# Side-chain replacements in a minibinder against a Roseobacter DOMON domain

The target was a DOMON domain-containing protein from Roseobacter, and the sequence used may represent one domain of it.

Target sequence: MLKSICALPLLPWAGAARAAGQIIDGDVSFDWHHTHERLTCALRAPTKGWLAVGFNADKTLKGTRFVMAALAKGVERVEDRIAVVPTHAQVETLGLSSALTDTEITHTQGGSILRFSYPVTFRDQPRLSLAPDSTVHLMLAWSQDTDFDHHSAWRKHYDITL

The binding site combined strands bearing hydrophobic and basic side chains with several loops, one rich in aspartate and histidine. The binder was a 94-residue miniprotein.

Starting sequence: QEELEFESDEEYMDYSYKMMKKAFRKIIREYKKTGKLNKKLVSKFGNYRSFAAEDYKDPSDDKEYMKVYKEYYKIKKENGLVDEDDDDDFDDDD

The two are predicted to dock like this:
Amino acid sequence: MLKSICALPLLPWAGAARAAGQIIDGDVSFDWHHTHERLTCALRAPTKGWLAVGFNADKTLKGTRFVMAALAKGVERVEDRIAVVPTHAQVETLGLSSALTDTEITHTQGGSILRFSYPVTFRDQPRLSLAPDSTVHLMLAWSQDTDFDHHSAWRKHYDITL
Amino acid sequence: QEELEFESDEEYMDYSYKMMKKAFRKIIREYKKTGKLNKKLVSKFGNYRSFAAEDYKDPSDDKEYMKVYKEYYKIKKENGLVDEDDDDDFDDDD
């Protein structure tokens, strides 16, 4: 199910390449590119409920680092979470600060767009790397409800090279 | 936080569902007894299945879990913790 890396935009310098990629799976699309030690991402999904994007160094659910987001009655809720026992938790409840920057969730005519950036390394999870050429287990999901306790309506896993 | 080790995502998810059913029942019991929703417990016992493996059983196939979850969801909706303007059907996966 991997899609080819997106064509780069016109570049101002010869020979420069930007690490970029895209997955398109039906009505869901996920884009990424690197900017100076950060992975910048956009997830598009056919829902006005919650969206989520997760990364793991291993092909497992436990330990997944993920963003979970919804826009409800004009209020953005964008959370940095880790899959822990028994479920998952906002990183702040684990004594960490959110690693997310440049977050935005917006509604479109047919769905939502979640944008965010993560650093390419995580002090609390040193085995997880989002640097160029890293392999990760990527997880995408969405639900029709903005309640984060509502189960996903759609979920897919990918093994990708960033 | 427990440092349990699981041999598979299925084992992890089974444990997660077991613990979430227990948490939902506790919240429901307190609500029925006091008439007031304990929002601190709701915040503490977060979502159970954002990223279940594609081949893991659907929660809609667990009638006991779905009964407990539907009651929990209704209580949250009555207390303004979910969007009442969204006439959601619990059968999103069905």

All complexes were modeled, so structures and binding outcomes alike were predictions rather than measurements. Each mutant was made from, and compared with, the best design so far, termed the parent.

## 1. D93Y

Replacement D93Y left predicted binding essentially unchanged. In the binder's acidic tail, the aspartate had no stable target contact, and the tyrosine only grazed target Q144. The parent was retained.

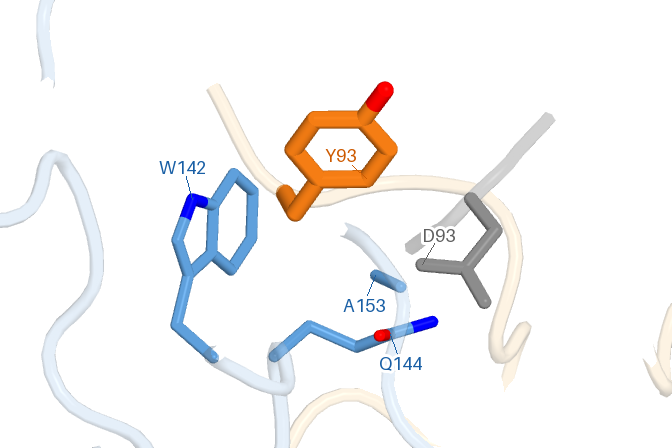
D93Y near target W142, Q144 and A153, with the old binder overlaid on the new pose and the old side chain in gray, the new in orange and target residues in blue. Throughout, dashed lines are the polar contacts of just the one model drawn; a bond that most other predictions lack is treated as absent in the text.

## 2. D93E

D93E also scored level with the parent and was not kept. Neither acidic side chain engaged the target persistently, suggesting that this position lay outside the working interface.

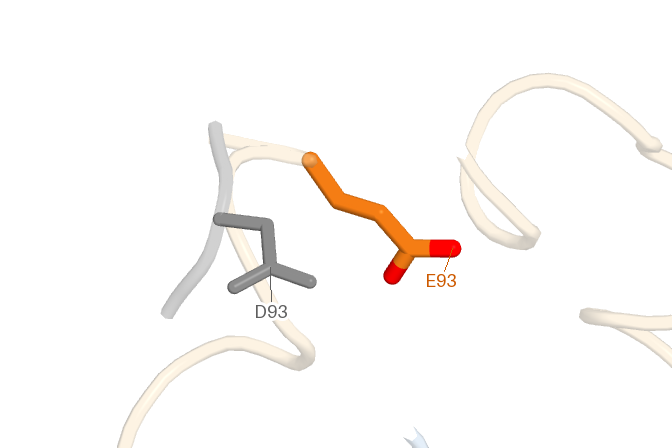
D93E, with the old binder overlaid on the new pose and no target residue near enough to draw.

## 3. Y15R

Y15R gave a predicted loss and was discarded. In binder helix 1, both side chains lay against target V85 and P86, but the pose shifted and binder F51 and A52 lost their backbone hydrogen bonds to target H157. An aromatic ring probably suited the nonpolar valine and proline better than a flexible, charged chain.

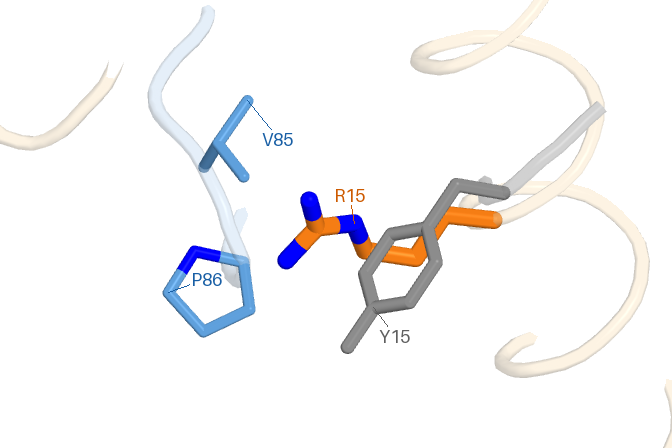
Y15R beside target V85 and P86.

## 4. R49Q/S60R

With R49Q/S60R, predicted affinity rose, and this mutant became the parent. Binder R49, in the central loop, had sat near the like-charged target R155, whereas the neutral glutamine just brushed target S152. Further along that loop, R60 reached target H151, where serine had made no lasting contact. Relief of repulsion, added packing or both could have accounted for the gain.

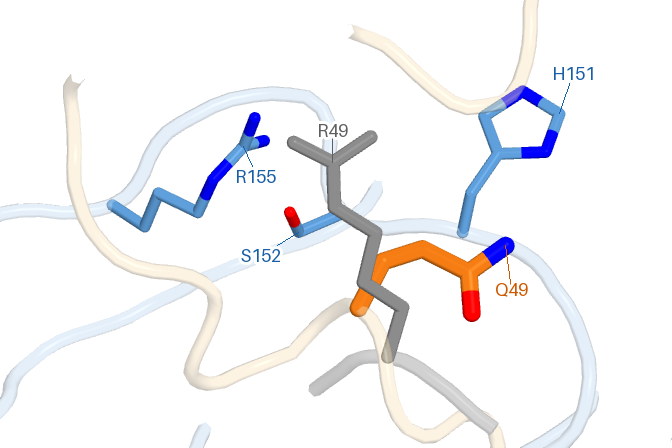
R49Q with target H151, S152 and R155.

## 5. Y73R

Y73R made no appreciable difference to predicted binding, and the parent stood. In binder helix 3, the tyrosine had hydrogen-bonded to target D145 and rested against D145 and D147. Arginine formed a salt bridge to D145 instead, apparently an even exchange at this acidic loop.

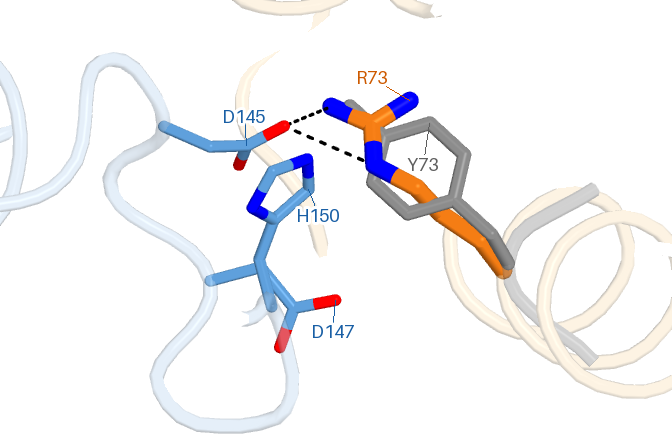
Y73R near target D145, D147 and H150.

## 6. D9F/R60Q

Predicted binding was far weaker for D9F/R60Q, which was rejected. Binder D9, in helix 1, had contacted target T60 and L61 and hydrogen-bonded to the L61 backbone. Phenylalanine extended the packing to target K59 and H157 but could not form that bond. Binder Q60 stayed against target H151 and added a hydrogen bond. The lost polar anchor at position 9 was a plausible cause, although the replacements were not tested separately.

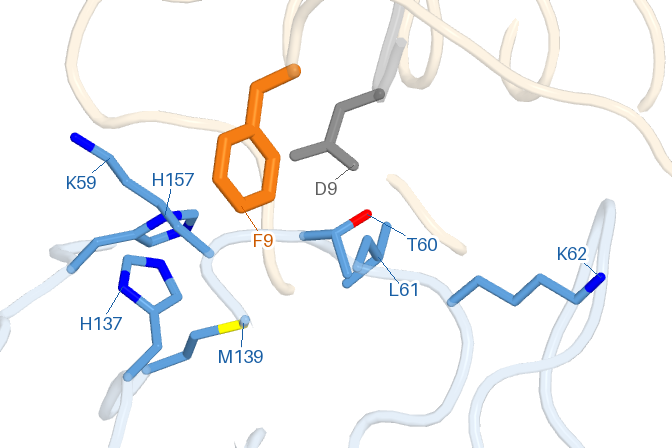
D9F among target K59, T60, L61, K62 and H157.

## 7. A52L

A52L was neutral by the score and was not adopted. This binder loop residue kept its backbone hydrogen bond to target H157, while its packing moved from target R155 to M139. The main chain seemed to matter more here than side-chain size.

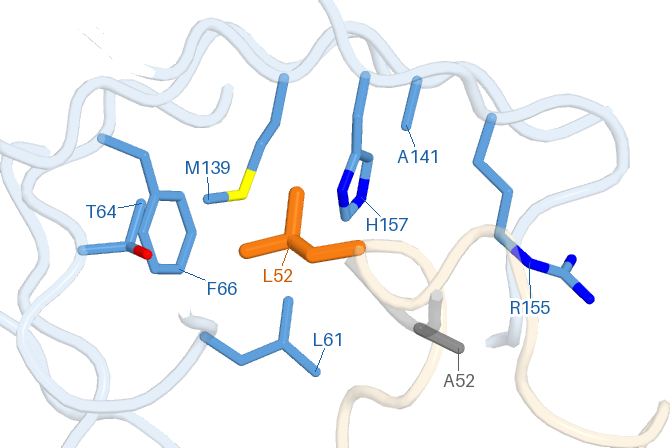
A52L near target M139, R155 and H157.

## 8. Y48P

Y48P produced a predicted gain and was carried forward. The binder's loop tyrosine had only skimmed target L61, T87 and H88, whereas proline settled against T87. Nearby, binder S50 gained a hydrogen bond to target H88, and binder F51 exchanged contacts with target A52 and V53 for L61 and A83. Proline restricts backbone rotation and may have held the loop in a better-fitting shape.

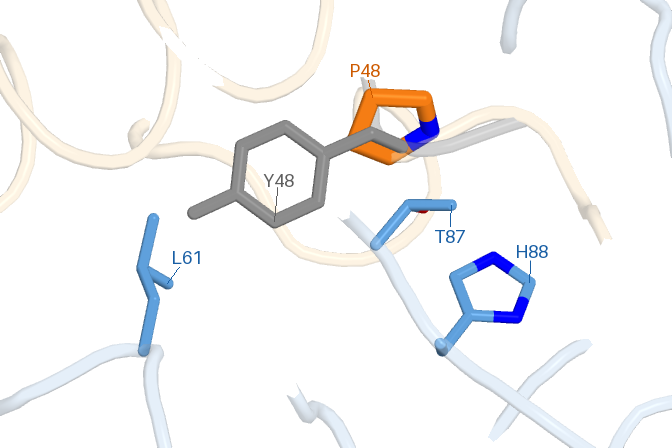
Y48P beside target L61, T87 and H88.

## 9. N47G/A53P

Predicted affinity held steady with N47G/A53P, so the parent remained. Glycine gave up the asparagine's packing against target D149, H150 and H151, but still formed backbone hydrogen bonds with H88, F148 and D149. Binder P53 preserved the backbone bond to target R155 and added contact with L61. The surviving main-chain bonds may explain the tolerance of both loop replacements, although opposing effects could also have canceled.

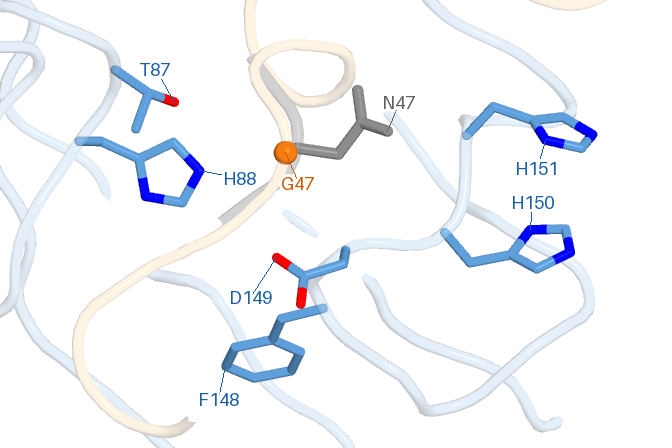
N47G with target H88, F148, D149, H150 and H151.

## 10. A52E/E54L

A52E/E54L was markedly inferior by the score and was dropped. The binder took a different pose, with the backbone at position 52 bonded to target R155 instead of H157. Binder E54 had packed against target K156 and bonded through its backbone to R155, but leucine scarcely reached R155. Either placing a charge near hydrophobic residues at 52 or removing one beside basic residues at 54 might have unseated the loop.

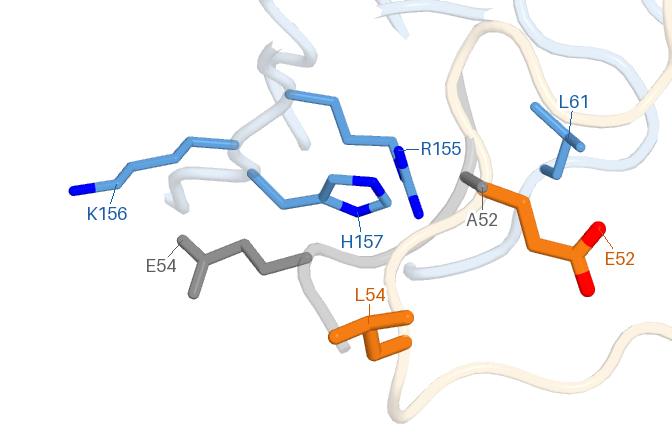
A52E/E54L near target L61, R155, K156 and H157.

## 11. Y12V/D83Q

A large predicted loss followed Y12V/D83Q, and the parent was kept. Binder Y12, in helix 1, had lain against target L61, K62 and V84 and hydrogen-bonded to the V84 backbone. Valine, shorter and lacking a hydroxyl, made only marginal contact with target V85. In the binder's tail, Q83 loosened the aspartate's contacts with target A72 and K73. The tyrosine seemed the greater sacrifice, but its effect was not isolated.

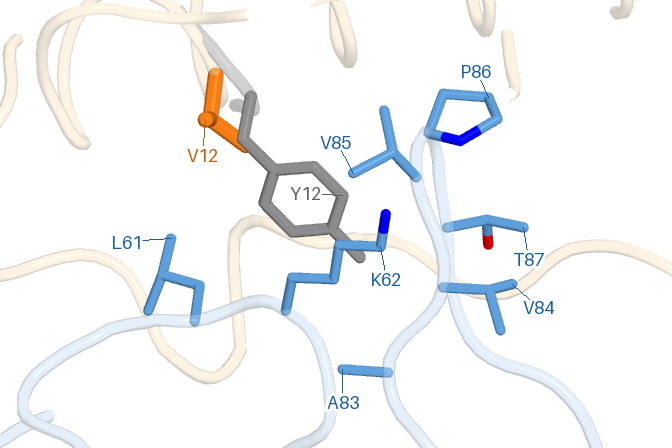
Y12V near target L61, K62, V84 and V85.

## 12. S50A/V82I

S50A/V82I strengthened predicted binding and became the new parent. The binder's loop serine had touched target W50 and hydrogen-bonded to H88. Alanine surrendered that bond but packed against target W50, F66 and M68, a hydrophobic group likely to favor a methyl over a hydroxyl. Binder I82, after helix 3, contacted target D147 as valine had.

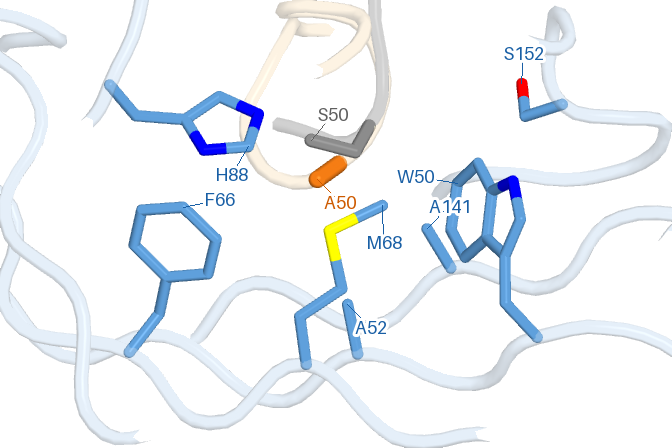
S50A among target W50, F66, M68 and H88.

## 13. A50S

Predicted affinity fell with the reversion A50S, so alanine was retained. Serine recovered the hydrogen bond to target H88 but lost contact with F66 and M68. Because binder I82 was still present, this mutant isolated the benefit of alanine and suggested that nonpolar packing here outweighed the hydrogen bond.

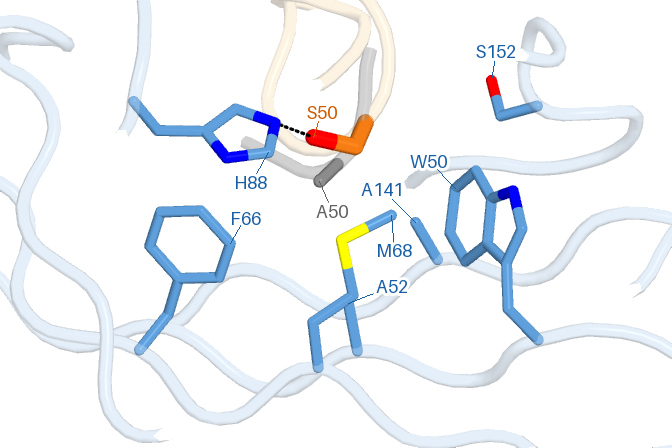
A50S among target W50, F66, M68 and H88.

## 14. K44E/E54K

K44E/E54K was inferior by the score and was set aside. Position 44, in binder helix 2, lay at the fringe of target H88 with either charge. Binder E54 had rested against target R155 and K156, whereas lysine brought a positive charge close to K156. Repulsion there was the likelier explanation, though K44E may have contributed.

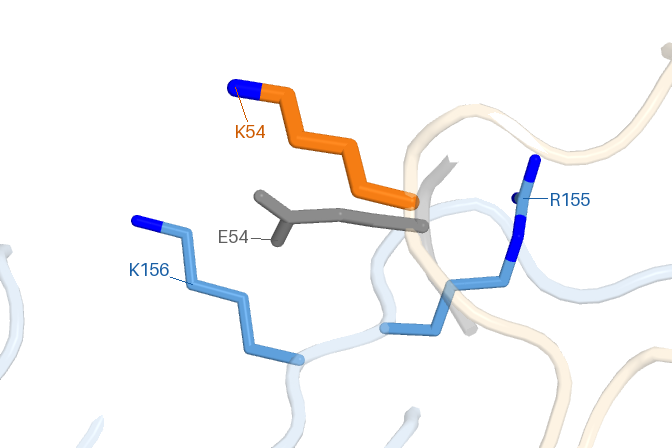
E54K beside target R155 and K156.

## 15. F51P/D87E

For F51P/D87E, predicted affinity fell sharply, and neither replacement was kept. Binder F51 had nestled among target L61, T64, F66, A83 and H88, with a backbone hydrogen bond to H157. In the altered pose, proline, which lacks both an aromatic ring and an amide hydrogen, touched only F66. In the tail, binder E87 lost the aspartate's backbone pairing with target Q144. Emptying the hydrophobic pocket probably dominated, although the two effects were not separated.

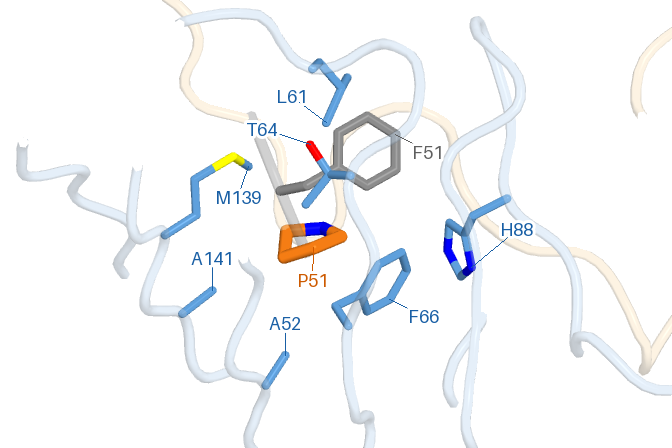
F51P among target L61, T64, F66 and H88.

## 16. S16L/F45H

S16L/F45H incurred a heavy predicted loss and was rejected. Binder S16, in helix 1, had hydrogen-bonded to the backbone of target P86, while binder F45, in the central loop, packed against that proline. The mutant bound the modeled target in another pose, with leucine against target V84 and L94 and histidine only glancing off the surface around H88. Losing either hold on P86 could have displaced the binder.

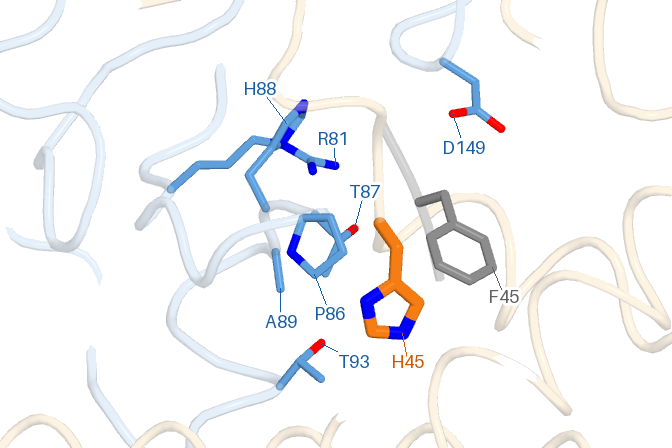
F45H near target R81, P86, T87, H88, A89 and T93.

## The resulting design and the preferences of the target

The best design carried Y48P/R49Q/S50A/S60R/V82I. It was far superior to the starting design by the score, and its interface was predicted with confidence.

Final sequence: QEELEFESDEEYMDYSYKMMKKAFRKIIREYKKTGKLNKKLVSKFGNPQAFAAEDYKDPRDDKEYMKVYKEYYKIKKENGLIDEDDDDDFDDDD

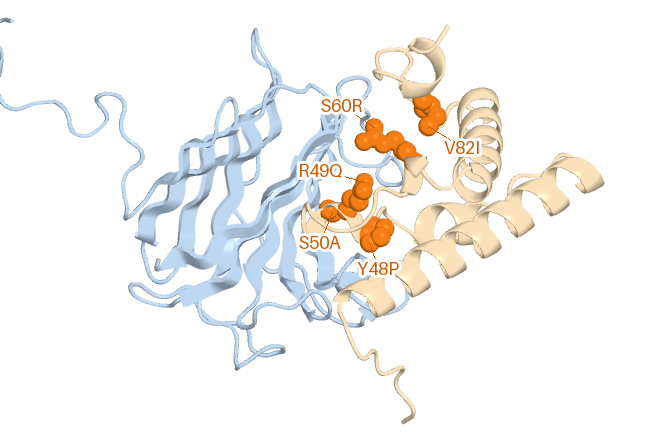
The final complex, with the target in pale blue, the binder in pale orange and side chains differing from the start as orange spheres.

The predictions favored a central binder loop with proline at 48, a small nonpolar residue at 50 against target W50, F66 and M68, and phenylalanine at 51 in the adjoining pocket. Backbone hydrogen bonds from binder positions 47, 52 and 53 secured this loop while tolerating some side-chain variation. Near target R155 and K156, neutral Q49 and acidic E54 were preferred to positive charges. Binder R60 lay against target H151, and Y69, Y72, Y73 and K76 met the acidic target loop, where arginine served equally at 73.

Along helix 1, the predictions favored tyrosines at 12 and 15 against target V84 to P86, with D9 and S16 as small polar partners for the target backbone and F45 helping to cover P86. They argued against burying a hydroxyl at 50, removing these aromatic rings or replacing the polar anchors with bulky hydrophobic residues, while the changes at 93 offered nothing. Apart from positions 15, 48, 50, 52, 73 and 93, these preferences rested on paired replacements or on contacts alone and were correspondingly less certain.